Researcher: The target is a DUF3343 domain-containing protein from Eubacteriales.

Target sequence: MKKEYLLTFSSFYKAKYAQEKITELGVRCTVKRAPSEIVTSCGYAIYLKTEDINRVLSIFDGEILTVKGVFMIDSSSGSTQYRKISF

Starting minibinder sequence: NVIYTKADVREFKRDLRDIEREAPRIARYYLRSGDYRRLARHRRLARADLRAQRRLIREAEAQQ

Predicted complex (target, then binder):
């Protein structure tokens, strides 16, 4: 079952590069400004749905750039909640 | 608008160092793959992000 995730980045160029790599895996994603609930300053987020978040995160295994945070999105309560994932 | 702490300043400086380290690596990736259109876009975005990050640090330090 696909779950919805949010990946955060401190800079727009990182989010754009990440979007390209995630899209190459066949995972649809969207770049937006990060929710104010989870960032102190300007930040960028990639929203995506996947059955296997670890496959997506493997793009970032210590190579070209770092993901600042990874969150699972839960909207089941009628409001959006973000749960940070250890990675 | 936002009040920044000393911890925020340290985080912002770490983010600046990450841009300085990572942006050239991504440029080399596009260069090696021959994707010159994305290379040009990347360089433009990285320069803009560097300027924005330096400004953020200056603003946060002024609050200390």
């Amino acid at each position: 079952m696909k779950k919805e995730y949010l990946l955060t980045f401190s800079s727009f160029y990182k989010a754009k590069y990440a979007q390209e790599k995630i899209t190459e895996l066949g995972v649809r994603c969207t770049v937006k400004r990060a929710p104010s609930e989870i960032v102190t300053s300007c930040g960028y987020a990639i929203y995506l749905k996947t059955e296997d978040i670890n496959r997506v995160l493997s793009i970032f295994d210590g190579e070209i750039l770092t993901v600042k945070g990874v969150f699972m999105i839960d909207s089941s309560s009628g409001s959006t909640q973000y749960r940070k994932i250890s990675f | 608008n936002v009040i920044y702490t000393k911890a925020d300043v340290r985080e912002f400086k770490r983010d600046l160092r990450d841009i300085e380290r990572e942006a050239p690596r991504i440029a080399r990736y596009y260069l090696r793959s021959g994707d010159y259109r994305r290379l040009a876009r990347h360089r433009r975005l990285a320069r803009a992000d560097l300027r924005a990050q330096r400004r953020l640090i200056r603003e946060a330090e002024a609050q200390q």

Modeller: The structures and outcomes here are all computed predictions, with no binding measurements behind them.

Researcher: In the binder's first helix, D15 rests against target S10 and forms a salt bridge with target K68. Is D15R a neutral change for predicted binding?

Modeller: No, it's predicted to be detrimental, so the starting design remains the baseline. The variant has no reliable placement on the target. Arginine reverses the charge facing K68, probably turning an attraction into a repulsion.

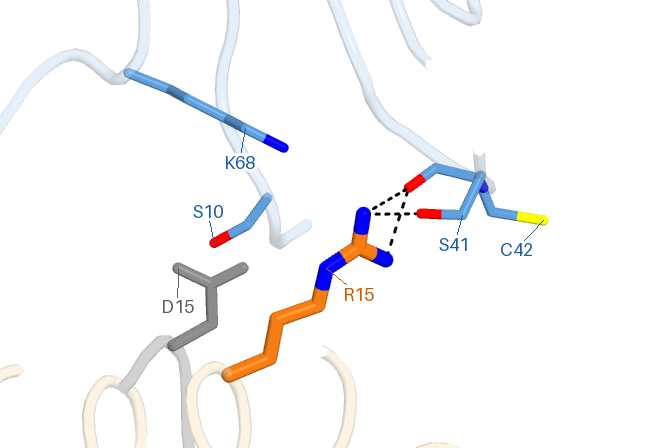
D15R is shown with the old side chain in gray, the new one in orange, and target S10, S41, C42 and K68 in blue. Here and below, any dashes link polar atoms that lie close in one sampled model; some don't hold up in repeat predictions, and the text doesn't count them.

Researcher: Binder I26, further along that helix, touches target Y13, Y17, I64 and L65. Will I26L let the binder engage more strongly in the prediction?

Modeller: Yes, much more strongly, as modelled, and I26L joins the baseline. Leucine keeps the contacts with Y13, Y17 and I64 but leaves L65, and the backbone of binder A23 gains a hydrogen bond to target Y13. Meanwhile, binder E22 loses a hydrogen bond to target T66, and binder Y29 and D49 stop packing against target K21 and Y13, respectively. Leucine branches further from the backbone and generally favors helices, so it may sit more comfortably in this hydrophobic patch. The contacts alone don't explain so large a gain.

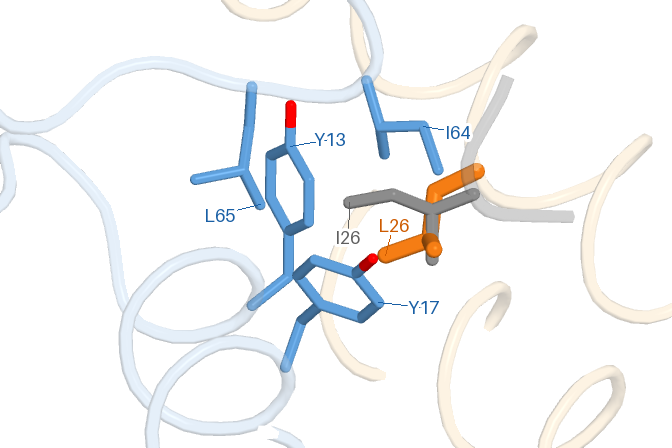
I26L is shown with target Y13, Y17, I64 and L65.

Researcher: Suppose D15E lengthens the binder acid that meets target S10 and K68. What happens to binding?

Modeller: Predicted binding decreases, and D15 stays. Glutamate keeps both the S10 contact and the K68 salt bridge. Binder D49 regains its packing against target Y13, but binder I19 loses touch with target S11. Charge is apparently not enough here, and the extra length may shift the neighboring contacts.

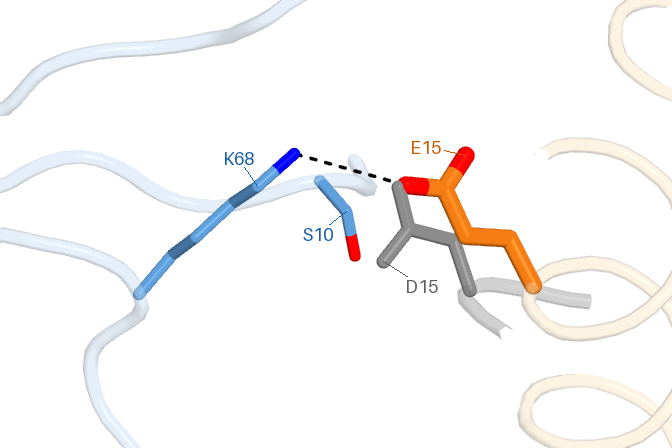
D15E is shown with target S10 and K68.

Researcher: Binder F12, in the first helix, lies against S41 in a target loop. Does F12Y strengthen or weaken the modelled complex?

Modeller: It's predicted to do neither, so the baseline keeps F12. Tyrosine holds the S41 contact and adds a hydrogen bond to target T40. That bond may do little more than replace one with water.

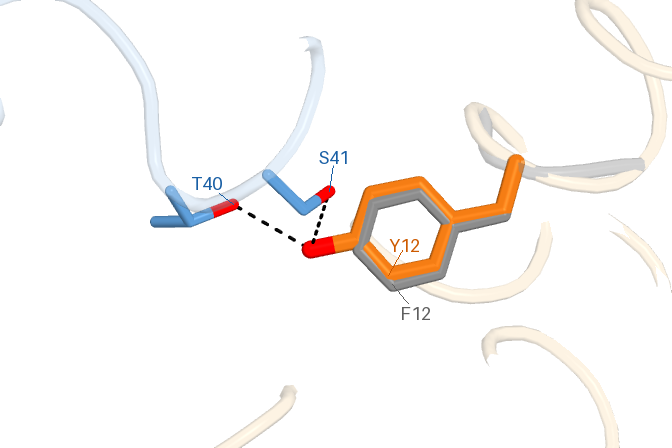
F12Y is shown with target T40 and S41.

Researcher: Binder D18, also in the first helix, only grazes target Y13 and K14. How would you rate D18Y for binding?

Modeller: Very harmful, most likely, going by the prediction, and it isn't kept. No dependable bound arrangement emerges, so there are no new contacts to interpret. A bulky ring may crowd this edge of the interface.

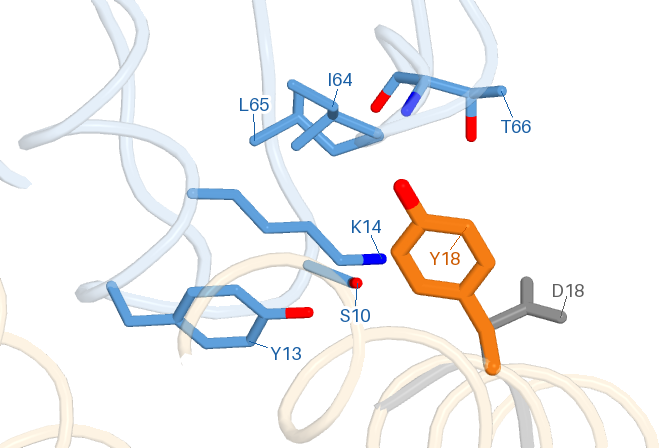
D18Y is laid onto the baseline's pose, with target S10, Y13, K14, I64, L65 and T66.

Researcher: In the binder's second helix, R38 lies against target E20 and forms a salt bridge with it. Is R38K neutral as far as binding goes?

Modeller: Yes, it's predicted to be neutral, and R38 stays. Lysine makes the same packing contact and salt bridge, which suggests that either long, positive side chain can serve E20.

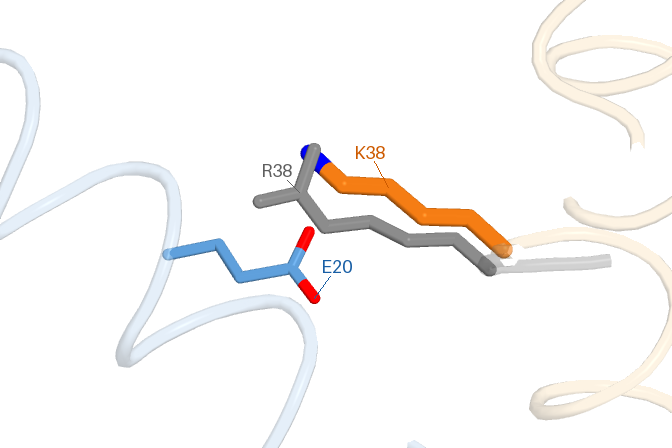
R38K is shown with target E20.

Researcher: Back at binder D18, with its glancing contact to target Y13 and K14, will D18Q let the binder engage more strongly?

Modeller: No, about as strongly in the prediction, so D18 remains. Glutamine forms a hydrogen bond with target K14, and binder E22 recovers one with target T66, without a clear net benefit. Set beside the tyrosine result, this suggests that the position accepts a modest polar side chain and needn't be charged.

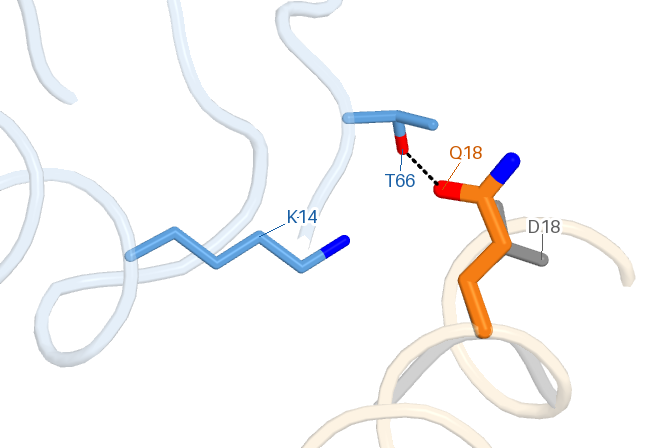
D18Q is shown with target K14 and T66.

Researcher: Binder E22, in the first helix, has a salt bridge to target K14 and leans on target L65. If E22D goes in, what happens to binding?

Modeller: Computed binding decreases sharply, and the edit is dropped. Aspartate still pairs with K14 but no longer reaches L65. Holding that salt bridge with a shorter side chain may put the charge in an awkward spot, though the contacts don't establish this.

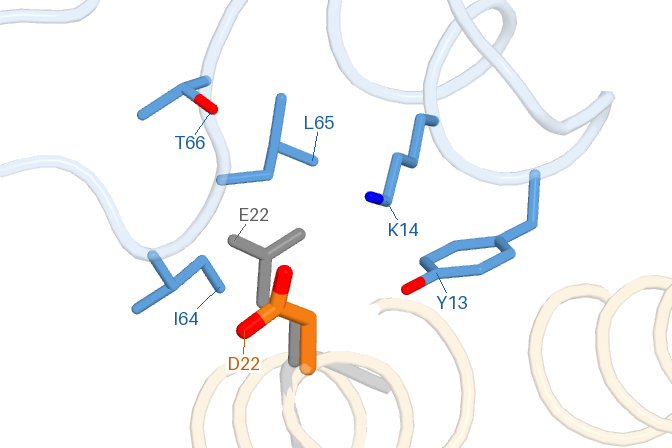
E22D is shown with target Y13, K14, I64, L65 and T66.

Researcher: Does E22L, replacing the same binder partner of target K14 and L65, strengthen or weaken the complex?

Modeller: It's predicted to weaken it greatly, so E22 stays. The variant can't be positioned on the target with any certainty. Leucine offers K14 neither a charge nor a hydrogen bond, which may leave that lysine poorly compensated at the interface.

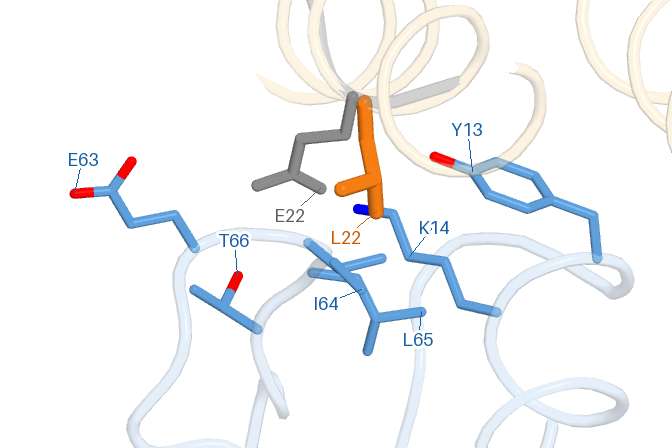
E22L is laid onto the baseline's pose, with target Y13, K14, E63, I64, L65 and T66.

Researcher: Binder Y30, in the first helix, makes a hydrogen bond to target E20. Rate Y30K for its effect on binding.

Modeller: Most likely very harmful, according to the model, and Y30 is retained. Lysine could in principle pair with E20, but the prediction gives no trustworthy complex. The rigid ring may position its hydroxyl in a way a flexible lysine can't copy, and binder R38 already supplies a positive charge there.

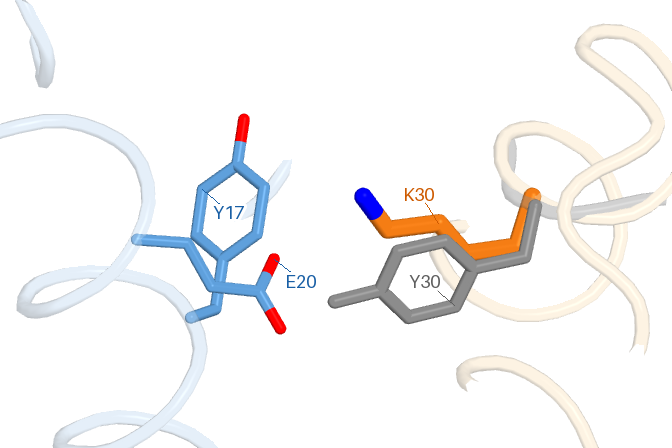
Y30K is laid onto the baseline's pose, with target Y17 and E20.

Researcher: E22S puts serine where the binder's glutamate meets target K14 and L65. Is that a neutral change?

Modeller: Yes, neutral for predicted binding, and the baseline keeps E22. Serine makes hydrogen bonds to target Y13 and K14, while binder D18 takes up a salt bridge with K14. These may compensate for what glutamate provides. Serine also lacks the L65 contact, so losing it can't alone explain the aspartate result. The common thread seems to be well-placed polar partners for K14.

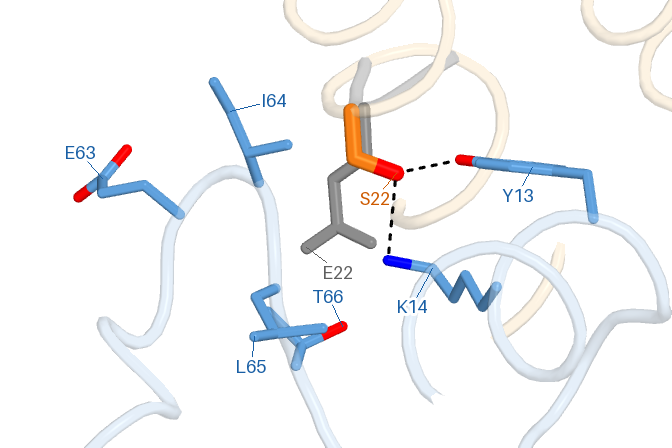
E22S is shown with target Y13, K14, E63, I64, L65 and T66.

Researcher: Binder R47, in the second helix, has no consistent contact with the target. Will R47A make the binder engage more strongly?

Modeller: No, it's expected to engage about as strongly, and the edit isn't carried forward. Alanine makes no lasting contact either, so the position probably contributes little to the interface.

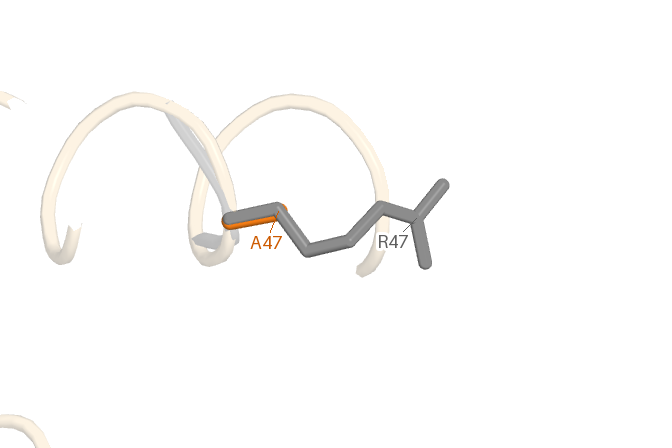
R47A is shown with no target residue near enough to draw.

Researcher: Binder L26 sits against target Y13, Y17 and I64. What happens to binding with L26D?

Modeller: Predicted binding decreases steeply, so L26 stays. The model finds no convincing way to seat this variant. Aspartate would bring a short, charged group into a patch that accommodates isoleucine and leucine, probably sacrificing hydrophobic packing while paying to shed its water.

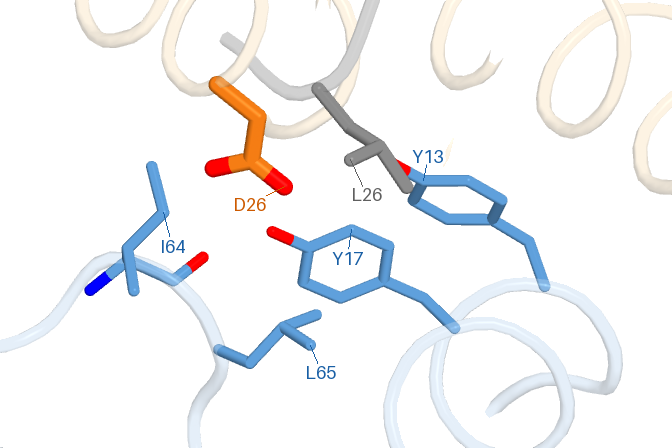
L26D is shown with target Y13, Y17, I64 and L65.

Researcher: Binder A23, in the first helix, touches target Y13 and hydrogen-bonds to it through the binder's backbone. Does A23F strengthen or weaken the complex?

Modeller: It weakens the modelled complex greatly, and A23 is kept. Both interactions with Y13 persist, and binder A46 now touches that tyrosine too, so the contacts don't account for the drop. One possibility is that a large ring strains the close fit that alanine allows.

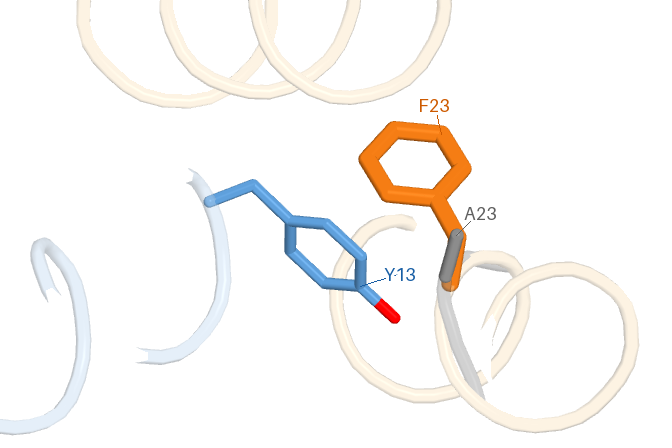
A23F is shown with target Y13.

Researcher: Early in the first helix, binder D8 just brushes target T40. How does D8E rate for binding?

Modeller: Neutral, most likely, on the computed result, so D8 remains. The longer glutamate settles against T40, but binder L56 loses contact with target S41. The gain and loss along this loop may cancel.

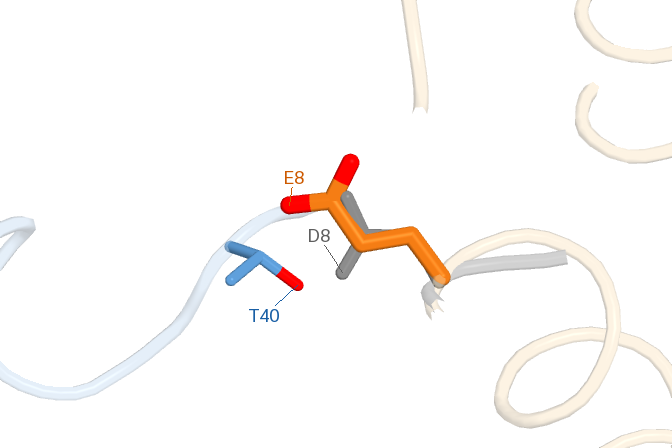
D8E is shown with target T40.

Researcher: Binder I19, in the first helix, rests on target S11 and Y13. Is I19M neutral for binding?

Modeller: No, it's predicted to be beneficial, and I19M joins I26L in the baseline. Methionine keeps both contacts, and its backbone gains a hydrogen bond to Y13. Binder E22 now hydrogen-bonds to both the backbone and side chain of target T66, and binder A46 meets target Y13. The flexible, unbranched side chain may let both helices settle better around that tyrosine.

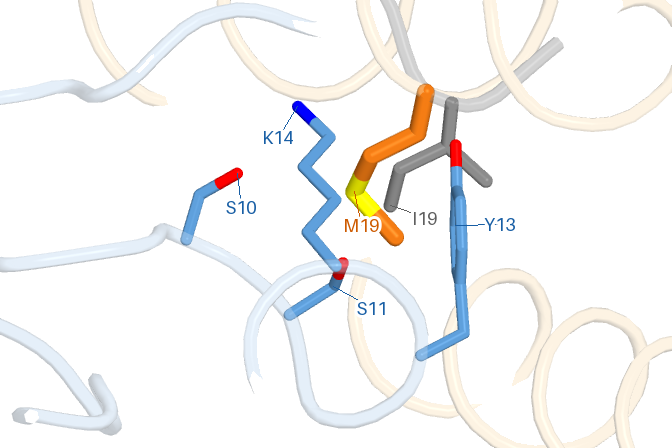
I19M is shown with target S10, S11, Y13 and K14.

Researcher: Binder R25, in the first helix, hydrogen-bonds to the backbone of target E63 and lies along target I64. Will R25M let the binder engage more strongly?

Modeller: No, less strongly in the prediction, so R25 stays. Methionine preserves the I64 contact, and binder Y30 gains packing against target E20, but the bond to E63 disappears. Arginine seems to do two jobs, packing with its stem and bonding with its tip, and methionine covers only the first.

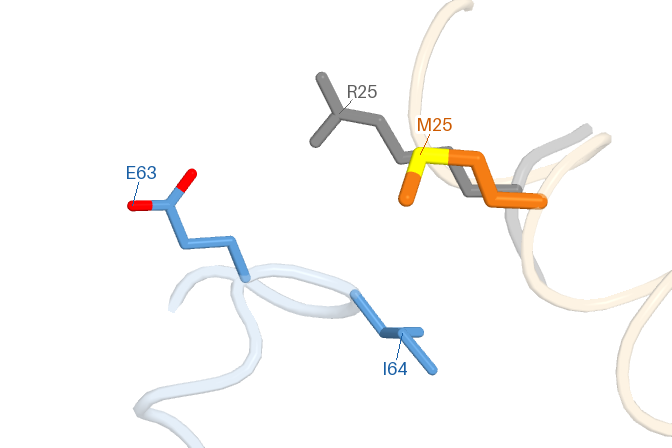
R25M is shown with target E63 and I64.

Researcher: Which design comes out best overall?

Modeller: The one carrying I26L and I19M. It's predicted to be far better than the start, with a confidently modelled interface.

Final sequence: NVIYTKADVREFKRDLRDMEREAPRLARYYLRSGDYRRLARHRRLARADLRAQRRLIREAEAQQ

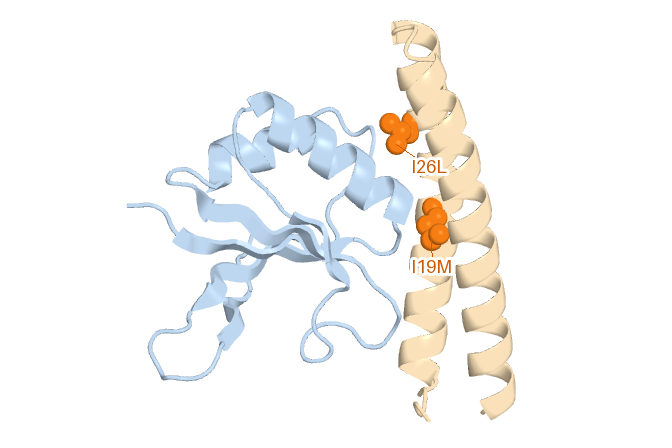
The whole final complex is shown with the target in pale blue, the binder in pale orange, and the side chains from I19M and I26L as orange spheres.

Researcher: What does this target want from a binder?

Modeller: The predictions favor a close, largely hydrophobic fit around target Y13, Y17 and I64. On the binder, that means leucine at 26, flexible methionine at 19 and a small alanine at 23. Binder Y29, H42, L45, A46 and D49 also contact this patch, though no variant tests them.

Around it, the predictions favor polar partners with suitable reach: binder D15 for target K68, binder R25 for the backbone of target E63, and binder Y30 plus arginine or lysine at 38 for target E20. Binder E22 serves target K14 and T66, and serine there does about as well in the I26L design.

They disfavor a positive or longer side chain at binder position 15, aromatic bulk at 18 or 23, aspartate or leucine at 22, losing the polar tip at 25, an acid at 26 and lysine at 30. An added hydrogen bond or contact, as at 8, 12 and 18, needn't improve predicted binding. The modelled gains come from reshaping hydrophobic side chains that already face target Y13.